Reshaping a Minibinder Against an ArsR-Type Helix-Turn-Helix Protein

The surface that the binder covers on this bacterial HTH arsR-type domain-containing protein is mostly helical, with a few loop residues, and mixes charged, polar and aromatic side chains. The binder, 89 residues long, meets it with its second and third helices. All structures and effects on binding described here come from computation, and none from experiment.

The target sequence is: MKNPARAAALFHALADQTRLDILDELRGGECCVCELTDHLQAGQSRLSFHLKVLKDAGVIVDRRDGRWMYYSLNTDVIEELSGLVESFRLQKRSRRAASCG

The starting binder sequence is: SKLEEFRRLYERARRDPTLANLQRLLLMGFEVYAEVEPTQGFAEVARAKRLVYRVDEAYERTKRNPTPRNIEAFFAAAEAYYRYALRLA

Predicted structure:
């Protein structure tokens, strides 16, 4: 693992049920906060907090369109996360001397 | 600290309980939660989350119906959260 501090920050951003629910909603495309409050039936202040956590970690990005703020998945970071998980696959065991006796 | 700022915002909201001041206090409550989370065990984090979610729920009720009863319920939830967060500090 090249950057364990960054990996930990990314996984921390995912380690919450509300944030996973937000990410699941965003799989269908961009959403504004109003759509997320409606779909998730959660308070706007609570969602704003979780959106900030995800945005600060880079897992989502925002886009202003007039007076509306839209959120979407950051596909580069989603691919990075996929690669981090794949990096834990079992490696072929290297040959070692049986010296531990 | 975030917990000291939460206390100051609580006192301000008590003096002037507008929805904006209640929301500002609630948002600082989430900042306190973010500060607590990496330093505590699962049980402590779960309880802190439950308590700040009660503040959020009380805020939403007050936003829909800003009666003195709902405002006092908001402050009761905020105080319970503050006391627990203070114990964790």
């Amino acid at each position: 693992m090249k950057n364990p501090a960054r990996a930990a920050a990314l996984f921390h951003a995912l380690a919450d049920q509300t944030r996973l629910d937000i990410l699941d909603e965003l799989r269908g495309g961009e959403c504004c906060v109003c759509e997320l409050t409606d779909h998730l039936q959660a308070g706007q202040s609570r969602l704003s907090f979780h959106l900030k956590v995800l945005k600060d970690a880079g897992v989502i990005v925002d886009r202003r369109d007039g007076r509306w703020m839209y959120y979407s998945l950051n596909t580069d970071v989603i691919e990075e996360l996929s690669g981090l998980v794949e990096s834990f696959r079992l490696q072929k065991r290297s040959r070692r001397a049986a010296s531990c006796g | 600290s975030k917990l000291e700022e939460f206390r100051r915002l609580y006192e301000r909201a008590r003096r002037d309980p507008t929805l904006a001041n209640l929301q500002r206090l609630l948002l600082m409550g989430f900042e306190v939660y973010a500060e607590v989370e990496p330093t505590q065990g699962f049980a402590e984090v779960a309880r802190a989350k439950r308590l700040v979610y009660r503040v959020d729920e009380a805020y939403e009720r007050t936003k829909r119906n800003p009666t003195p009863r709902n405002i006092e319920a908001f402050f009761a939830a905020a105080e319970a959260y503050y006391r627990y967060a203070l114990r964790l500090a």

From the second helix, Q23 hydrogen-bonds to target S45, and L26 and L27 rest against that serine. Binder F30 spans target S45, R46 and F49, Y33 and A34 adjoin target F49, and E37 hydrogen-bonds to target H12. From the third helix, K49 forms a salt bridge with target D16, Y53 hydrogen-bonds to target T18 and H50, D56 and E57 pair with target R46, and E60 touches target G43. Each step makes substitutions in the baseline, the best binder so far, and is compared with it.

The first step is L25A, which would seem to leave predicted affinity about where it was. Neither leucine nor alanine at this second-helix position keeps a steady contact with the target, so the interface has little to lose. The starting design remains the baseline.

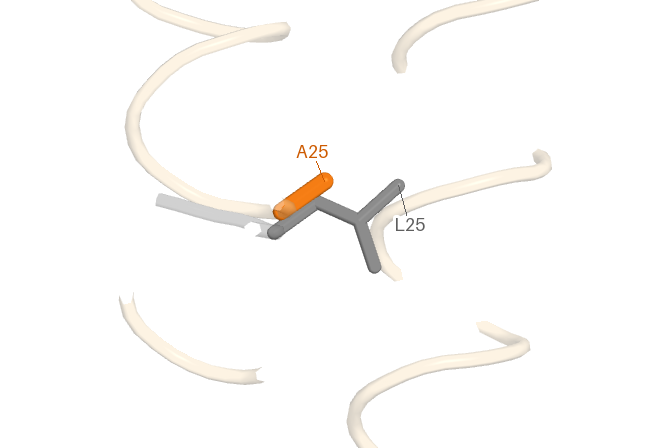
L25A has no target residue near enough to draw; in the close-ups, old side chains are gray, new ones orange and target residues blue. Throughout, dashed lines are the polar contacts of just the one model drawn; the text counts only contacts that most of the models share.

According to the prediction, the L26Y variant binds far worse than the baseline. The leucine lies against target S45, whereas the tyrosine variant cannot be placed on the target with confidence. A long, rigid ring may be too much for the space beside the serine. Leucine stays.

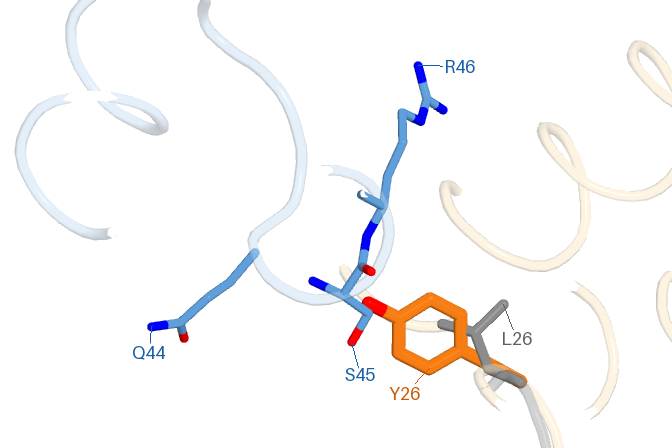
L26Y, laid onto the baseline pose, is shown with target Q44, S45 and R46.

In the variant combining E57Y and Y59T, the modelled association is much weaker, and no reliable binding arrangement emerges. Binder E57 supplies a salt bridge to target R46 that neutral tyrosine cannot make. Y59 has no steady target contact but could support the binder's fold, so either substitution may contribute. Neither is kept.

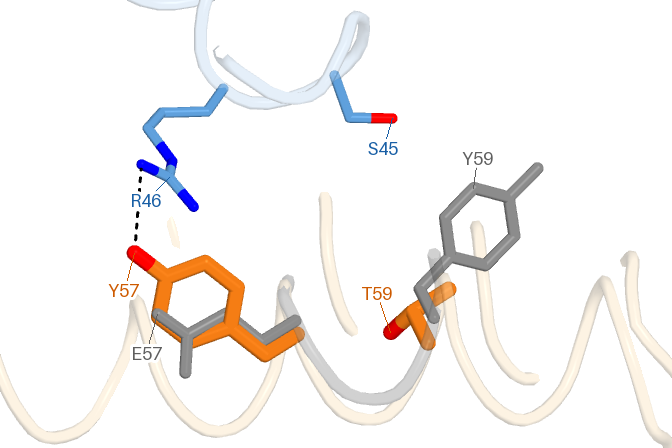
E57Y and Y59T are shown with target S45 and R46.

Predicted binding after F30Q deteriorates sharply. The phenylalanine touches target S45, R46 and F49 at once, and with glutamine the position of the binder becomes uncertain. A flexible polar amide is probably a poor replacement for a broad nonpolar face, so the baseline keeps F30.

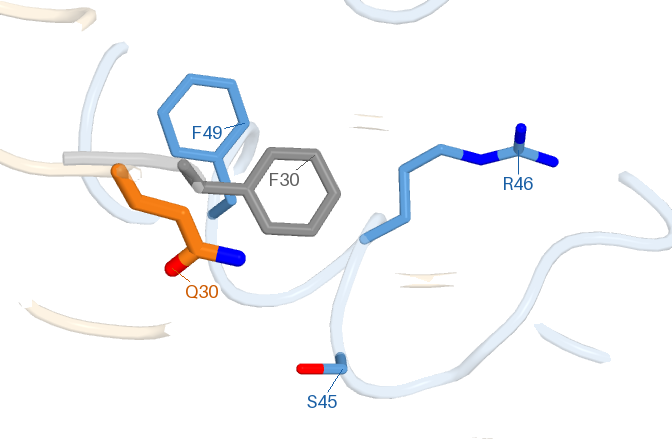
F30Q is shown with target S45, R46 and F49.

When it comes to E57D, predicted binding gets better. Aspartate preserves the salt bridge to target R46 with a side chain one methylene shorter, and the backbone of binder Y53 gains a hydrogen bond to the same arginine. The shorter acid may hold R46 where both partners can reach it. E57D joins the baseline.

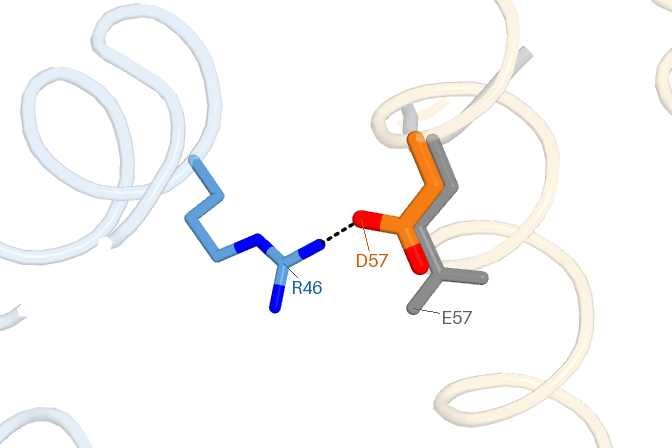
E57D is shown with target R46.

It would seem that F30M with Y53H leaves computed affinity far lower, with no dependable model of the complex. Methionine removes the ring beside target F49, while histidine lacks the reach of the tyrosine that bonds to target T18 and H50. Their separate costs are unknown, and both are discarded.

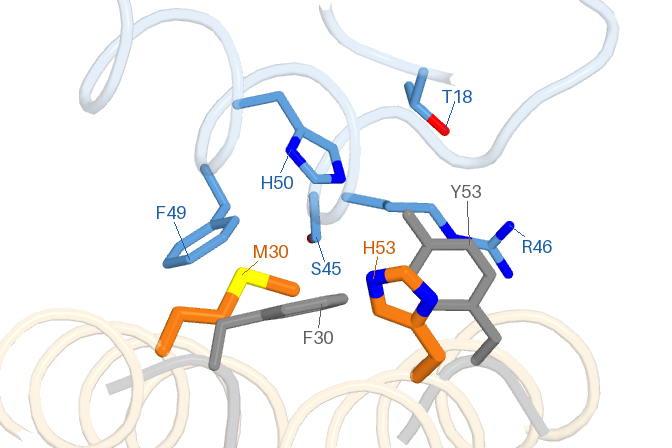
F30M and Y53H are shown with target T18, S45, R46, F49 and H50.

The next step pairs K49H with D56W, and the variant is predicted to bind far worse. It has no trustworthy placement. Histidine is shorter than lysine and mostly uncharged, and tryptophan carries no charge, so the salt bridges to target D16 and R46 from these positions are presumably both forfeited. The baseline is unchanged.

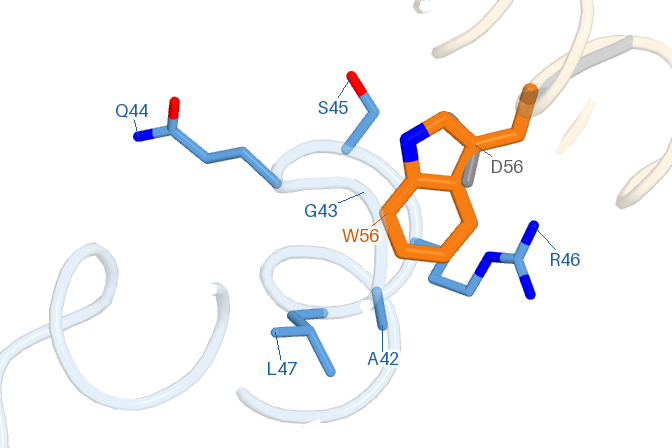
D56W, laid onto the baseline pose, is shown with target residues A42 through L47, including R46.

With E37I and Y53H, the computed bond with the target is much weaker, and the complex is again poorly defined. Isoleucine cannot reproduce the side-chain hydrogen bond from binder E37 to target H12, and histidine may fall short of target T18 and H50. The pair is dropped without revealing which matters more.

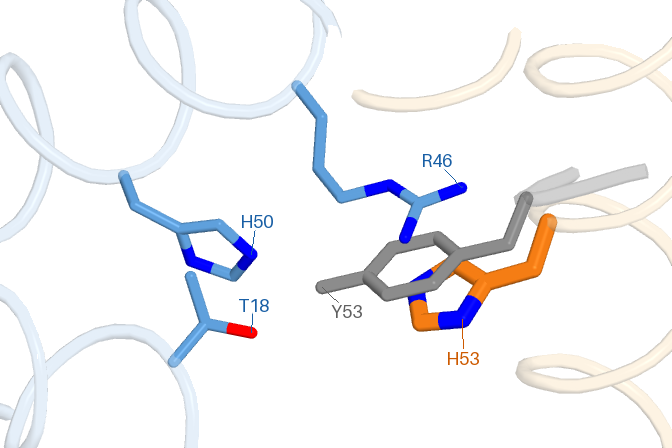
Y53H is shown with target T18, R46 and H50.

Modelled binding after L26E and K63G deteriorates, plainly though not drastically. Glutamate replaces the leucine's nonpolar contact with a hydrogen bond to target S45, but binder Q23 loses its own bond to that serine, so one polar partner is traded for another. Position 63 has no steady target contact before or after, although glycine could loosen the third helix. Neither substitution is adopted.

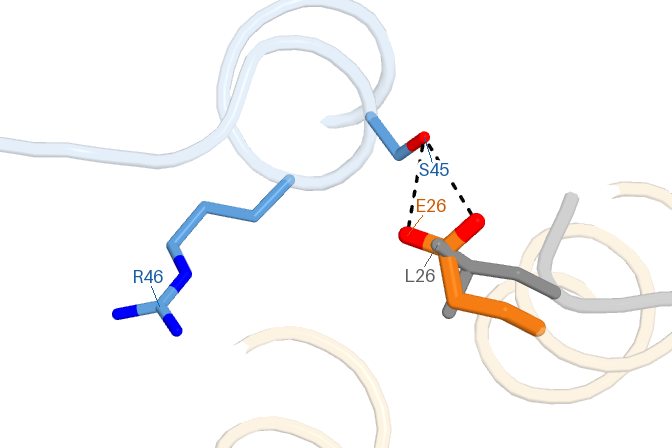
L26E is shown with target S45 and R46.

As for D56W alone, predicted binding gets far worse, and the binder finds no convincing position. The aspartate both lies against target R46 and balances its charge, whereas tryptophan adds considerable bulk and removes the charge. This substitution is therefore enough to account for the earlier loss alongside K49H. D56 stays.

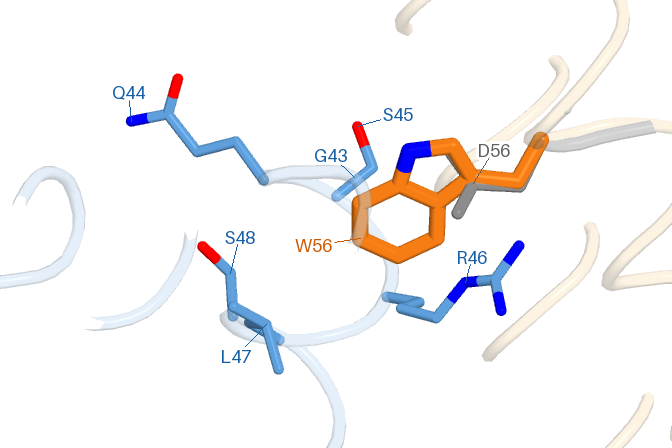
D56W, laid onto the baseline pose, is shown with target residues G43 through S48, including R46.

Together, F30Y and Y53F would seem to leave predicted affinity far lower, with no secure model of the contacts. Only hydroxyl groups change. One is added to the ring beside target F49, and one is removed from the side chain that bonds to target T18 and H50. Either could be responsible, and both original rings are retained.

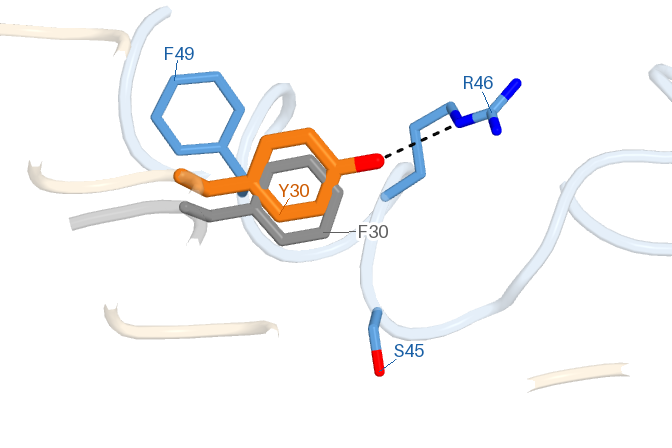
F30Y is shown with target S45, R46 and F49.

According to the prediction, the variant with L26T and A34H binds much worse. The shorter threonine only grazes target S45. Histidine maintains the alanine's contact with target F49, but binder Y53 loses its hydrogen bond to target T18. The larger residue at 34 may shift the binder, though the paired change leaves this uncertain. Both are rejected.

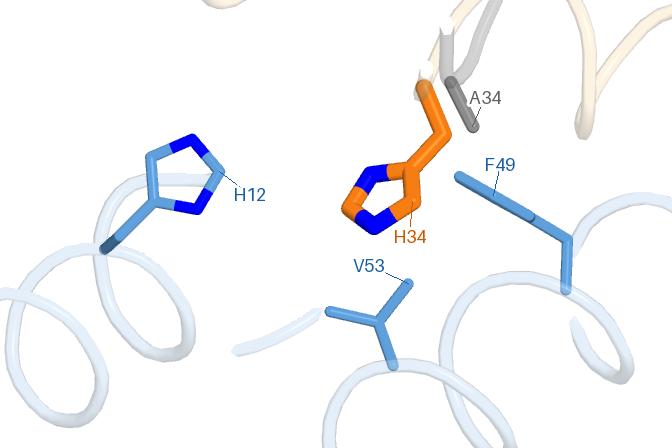
A34H is shown with target H12, F49 and V53.

In the variant carrying Q23E and K49E, the expected association is far weaker. Binder E23 hardly reaches target S45, to which the glutamine hydrogen-bonds, and binder L27 also loses that serine. At binder position 49, the salt bridge with target D16 gives way to two neighboring negative charges, which probably repel. The baseline stands.

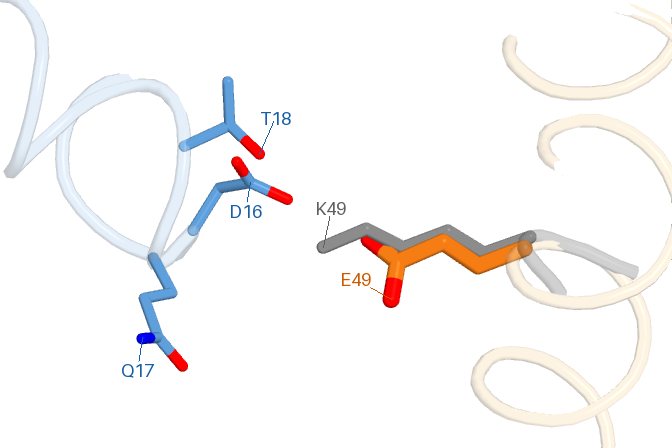
K49E is shown with target D16, Q17 and T18.

Predicted binding after P38L remains comparable. Proline has no steady target contact, while leucine settles against target H12. Binder E37 gives up its hydrogen bond to H12 and forms a salt bridge with target R19, though it also approaches the like-charged target D16. Binder Q23 and L27 both lose target S45. Gains and losses appear to cancel, and the substitution is not carried forward.

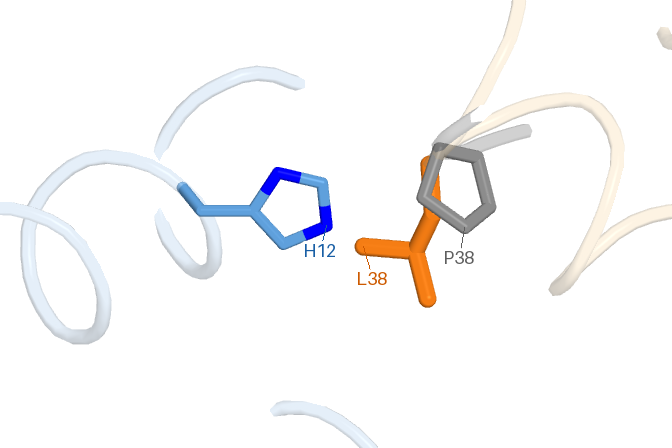
P38L is shown with target H12.

When it comes to E37D with K49M, modelled binding gets much worse. The shortened acid loses target H12, and neutral methionine merely brushes target D16 and Q17 instead of forming a salt bridge. Binder Y33 gains a hydrogen bond to D16, but binder L26 and L27 both leave target S45. Reach and charge may each matter here, and neither substitution is kept.

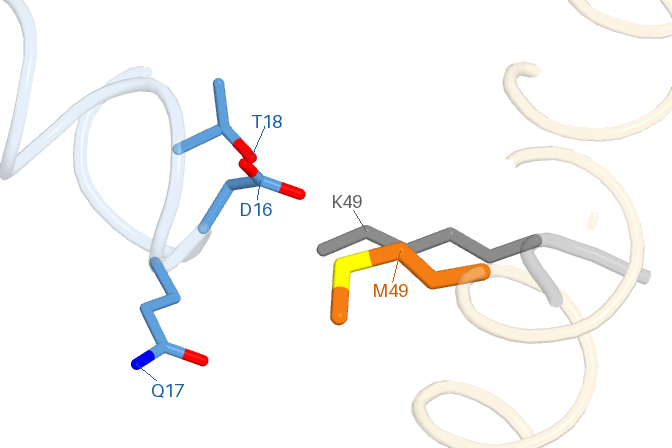
K49M is shown with target D16, Q17 and T18.

It would seem that D56H leaves computed affinity far lower, with the binder's placement unresolved. Histidine is smaller than tryptophan, yet it too lacks the negative charge that pairs with target R46. The two results suggest that this position wants a compact acid, and aspartate remains.

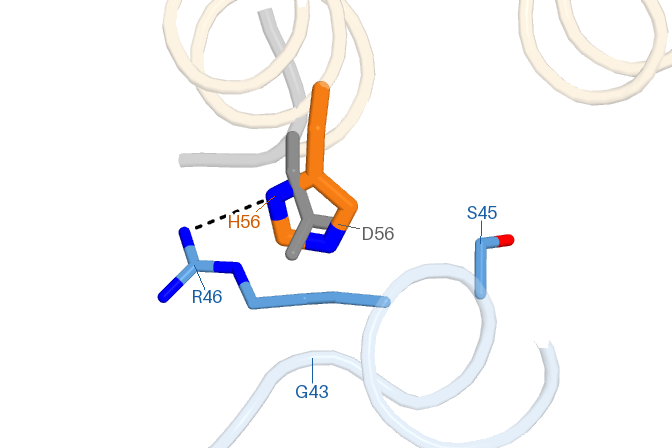
D56H is shown with target G43, S45 and R46.

The variant with L26I and Y53W is predicted to bind far worse and yields no credible complex. Isoleucine moves the branch point of the side chain beside target S45. Tryptophan brings a larger ring without the hydroxyl suited to target T18 and H50. The effects cannot be separated, and the baseline is retained.

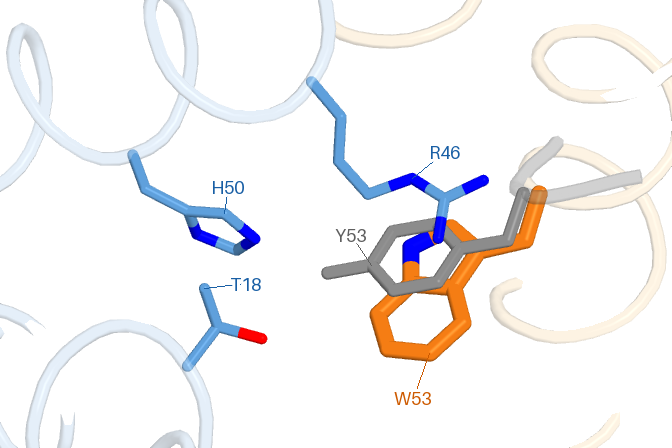
Y53W is shown with target T18, R46 and H50.

With F30N and K49F, the modelled bond with the target is much weaker, and no arrangement can be trusted. Asparagine offers a small polar group where a ring covers target S45, R46 and F49, and phenylalanine offers no charge to target D16. Both changes plausibly hurt, and neither is adopted.

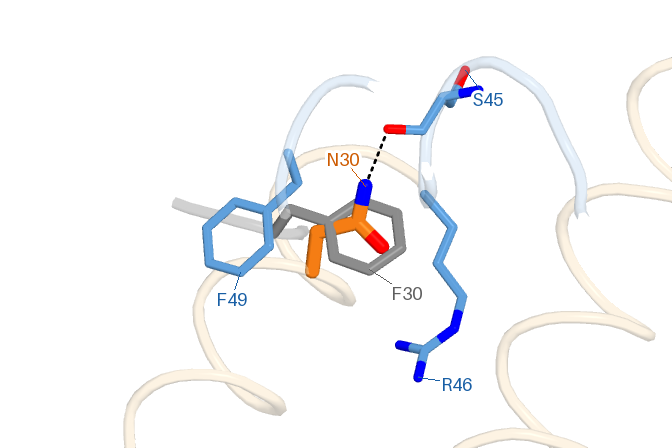
F30N is shown with target S45, R46 and F49.

Predicted binding after A34G and P38L improves. Glycine retains only a faint contact with target F49, and leucine again lies against target H12. Binder E37 once more trades its hydrogen bond to H12 for a salt bridge with target R19, close to target D16. Binder Q23 loses its bond to target S45, but this time L27 keeps its contact. Since P38L alone changes little, A34G makes the difference in this background, perhaps by leaving room for the helix to settle. It is not tested alone. Both substitutions enter the baseline.

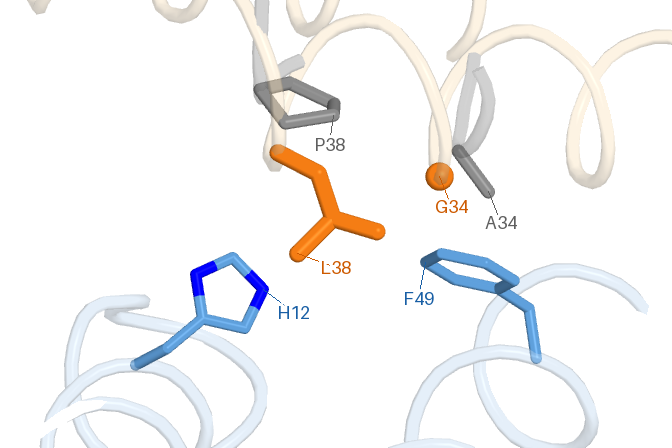
A34G and P38L are shown with target H12 and F49.

The best design overall carries A34G, P38L and E57D. It is predicted to bind better than the starting design, and its interface is modelled with confidence.

Its sequence is: SKLEEFRRLYERARRDPTLANLQRLLLMGFEVYGEVELTQGFAEVARAKRLVYRVDDAYERTKRNPTPRNIEAFFAAAEAYYRYALRLA

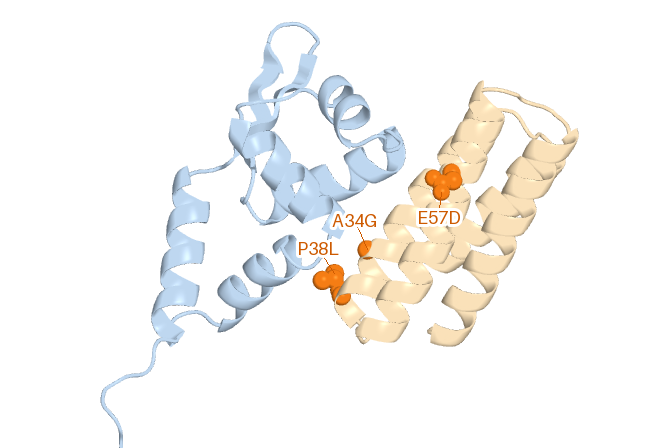
The whole final complex is shown with the target in pale blue, the binder in pale orange and the side chains that differ from the start as orange spheres.

The predictions favor a binder that surrounds target R46 with short acids at 56 and 57 and places phenylalanine at 30, across target S45, R46 and F49. They favor leucines at binder positions 26 and 27 against target S45. Tyrosine at binder position 53 serves target T18, R46 and H50, and lysine at binder position 49 complements target D16, although these two are only ever replaced alongside other residues. Near target H12 and R19, the preferred combination is a long acid at binder position 37, leucine at 38 and glycine at 34.

The clearest things to avoid, by these predictions, are a bulky ring at binder position 26, a polar amide at 30 and an uncharged ring in place of the acid at 56. The paired substitutions also caution against removing the hydroxyl at 53 or bringing a negative charge to target D16 from binder position 49.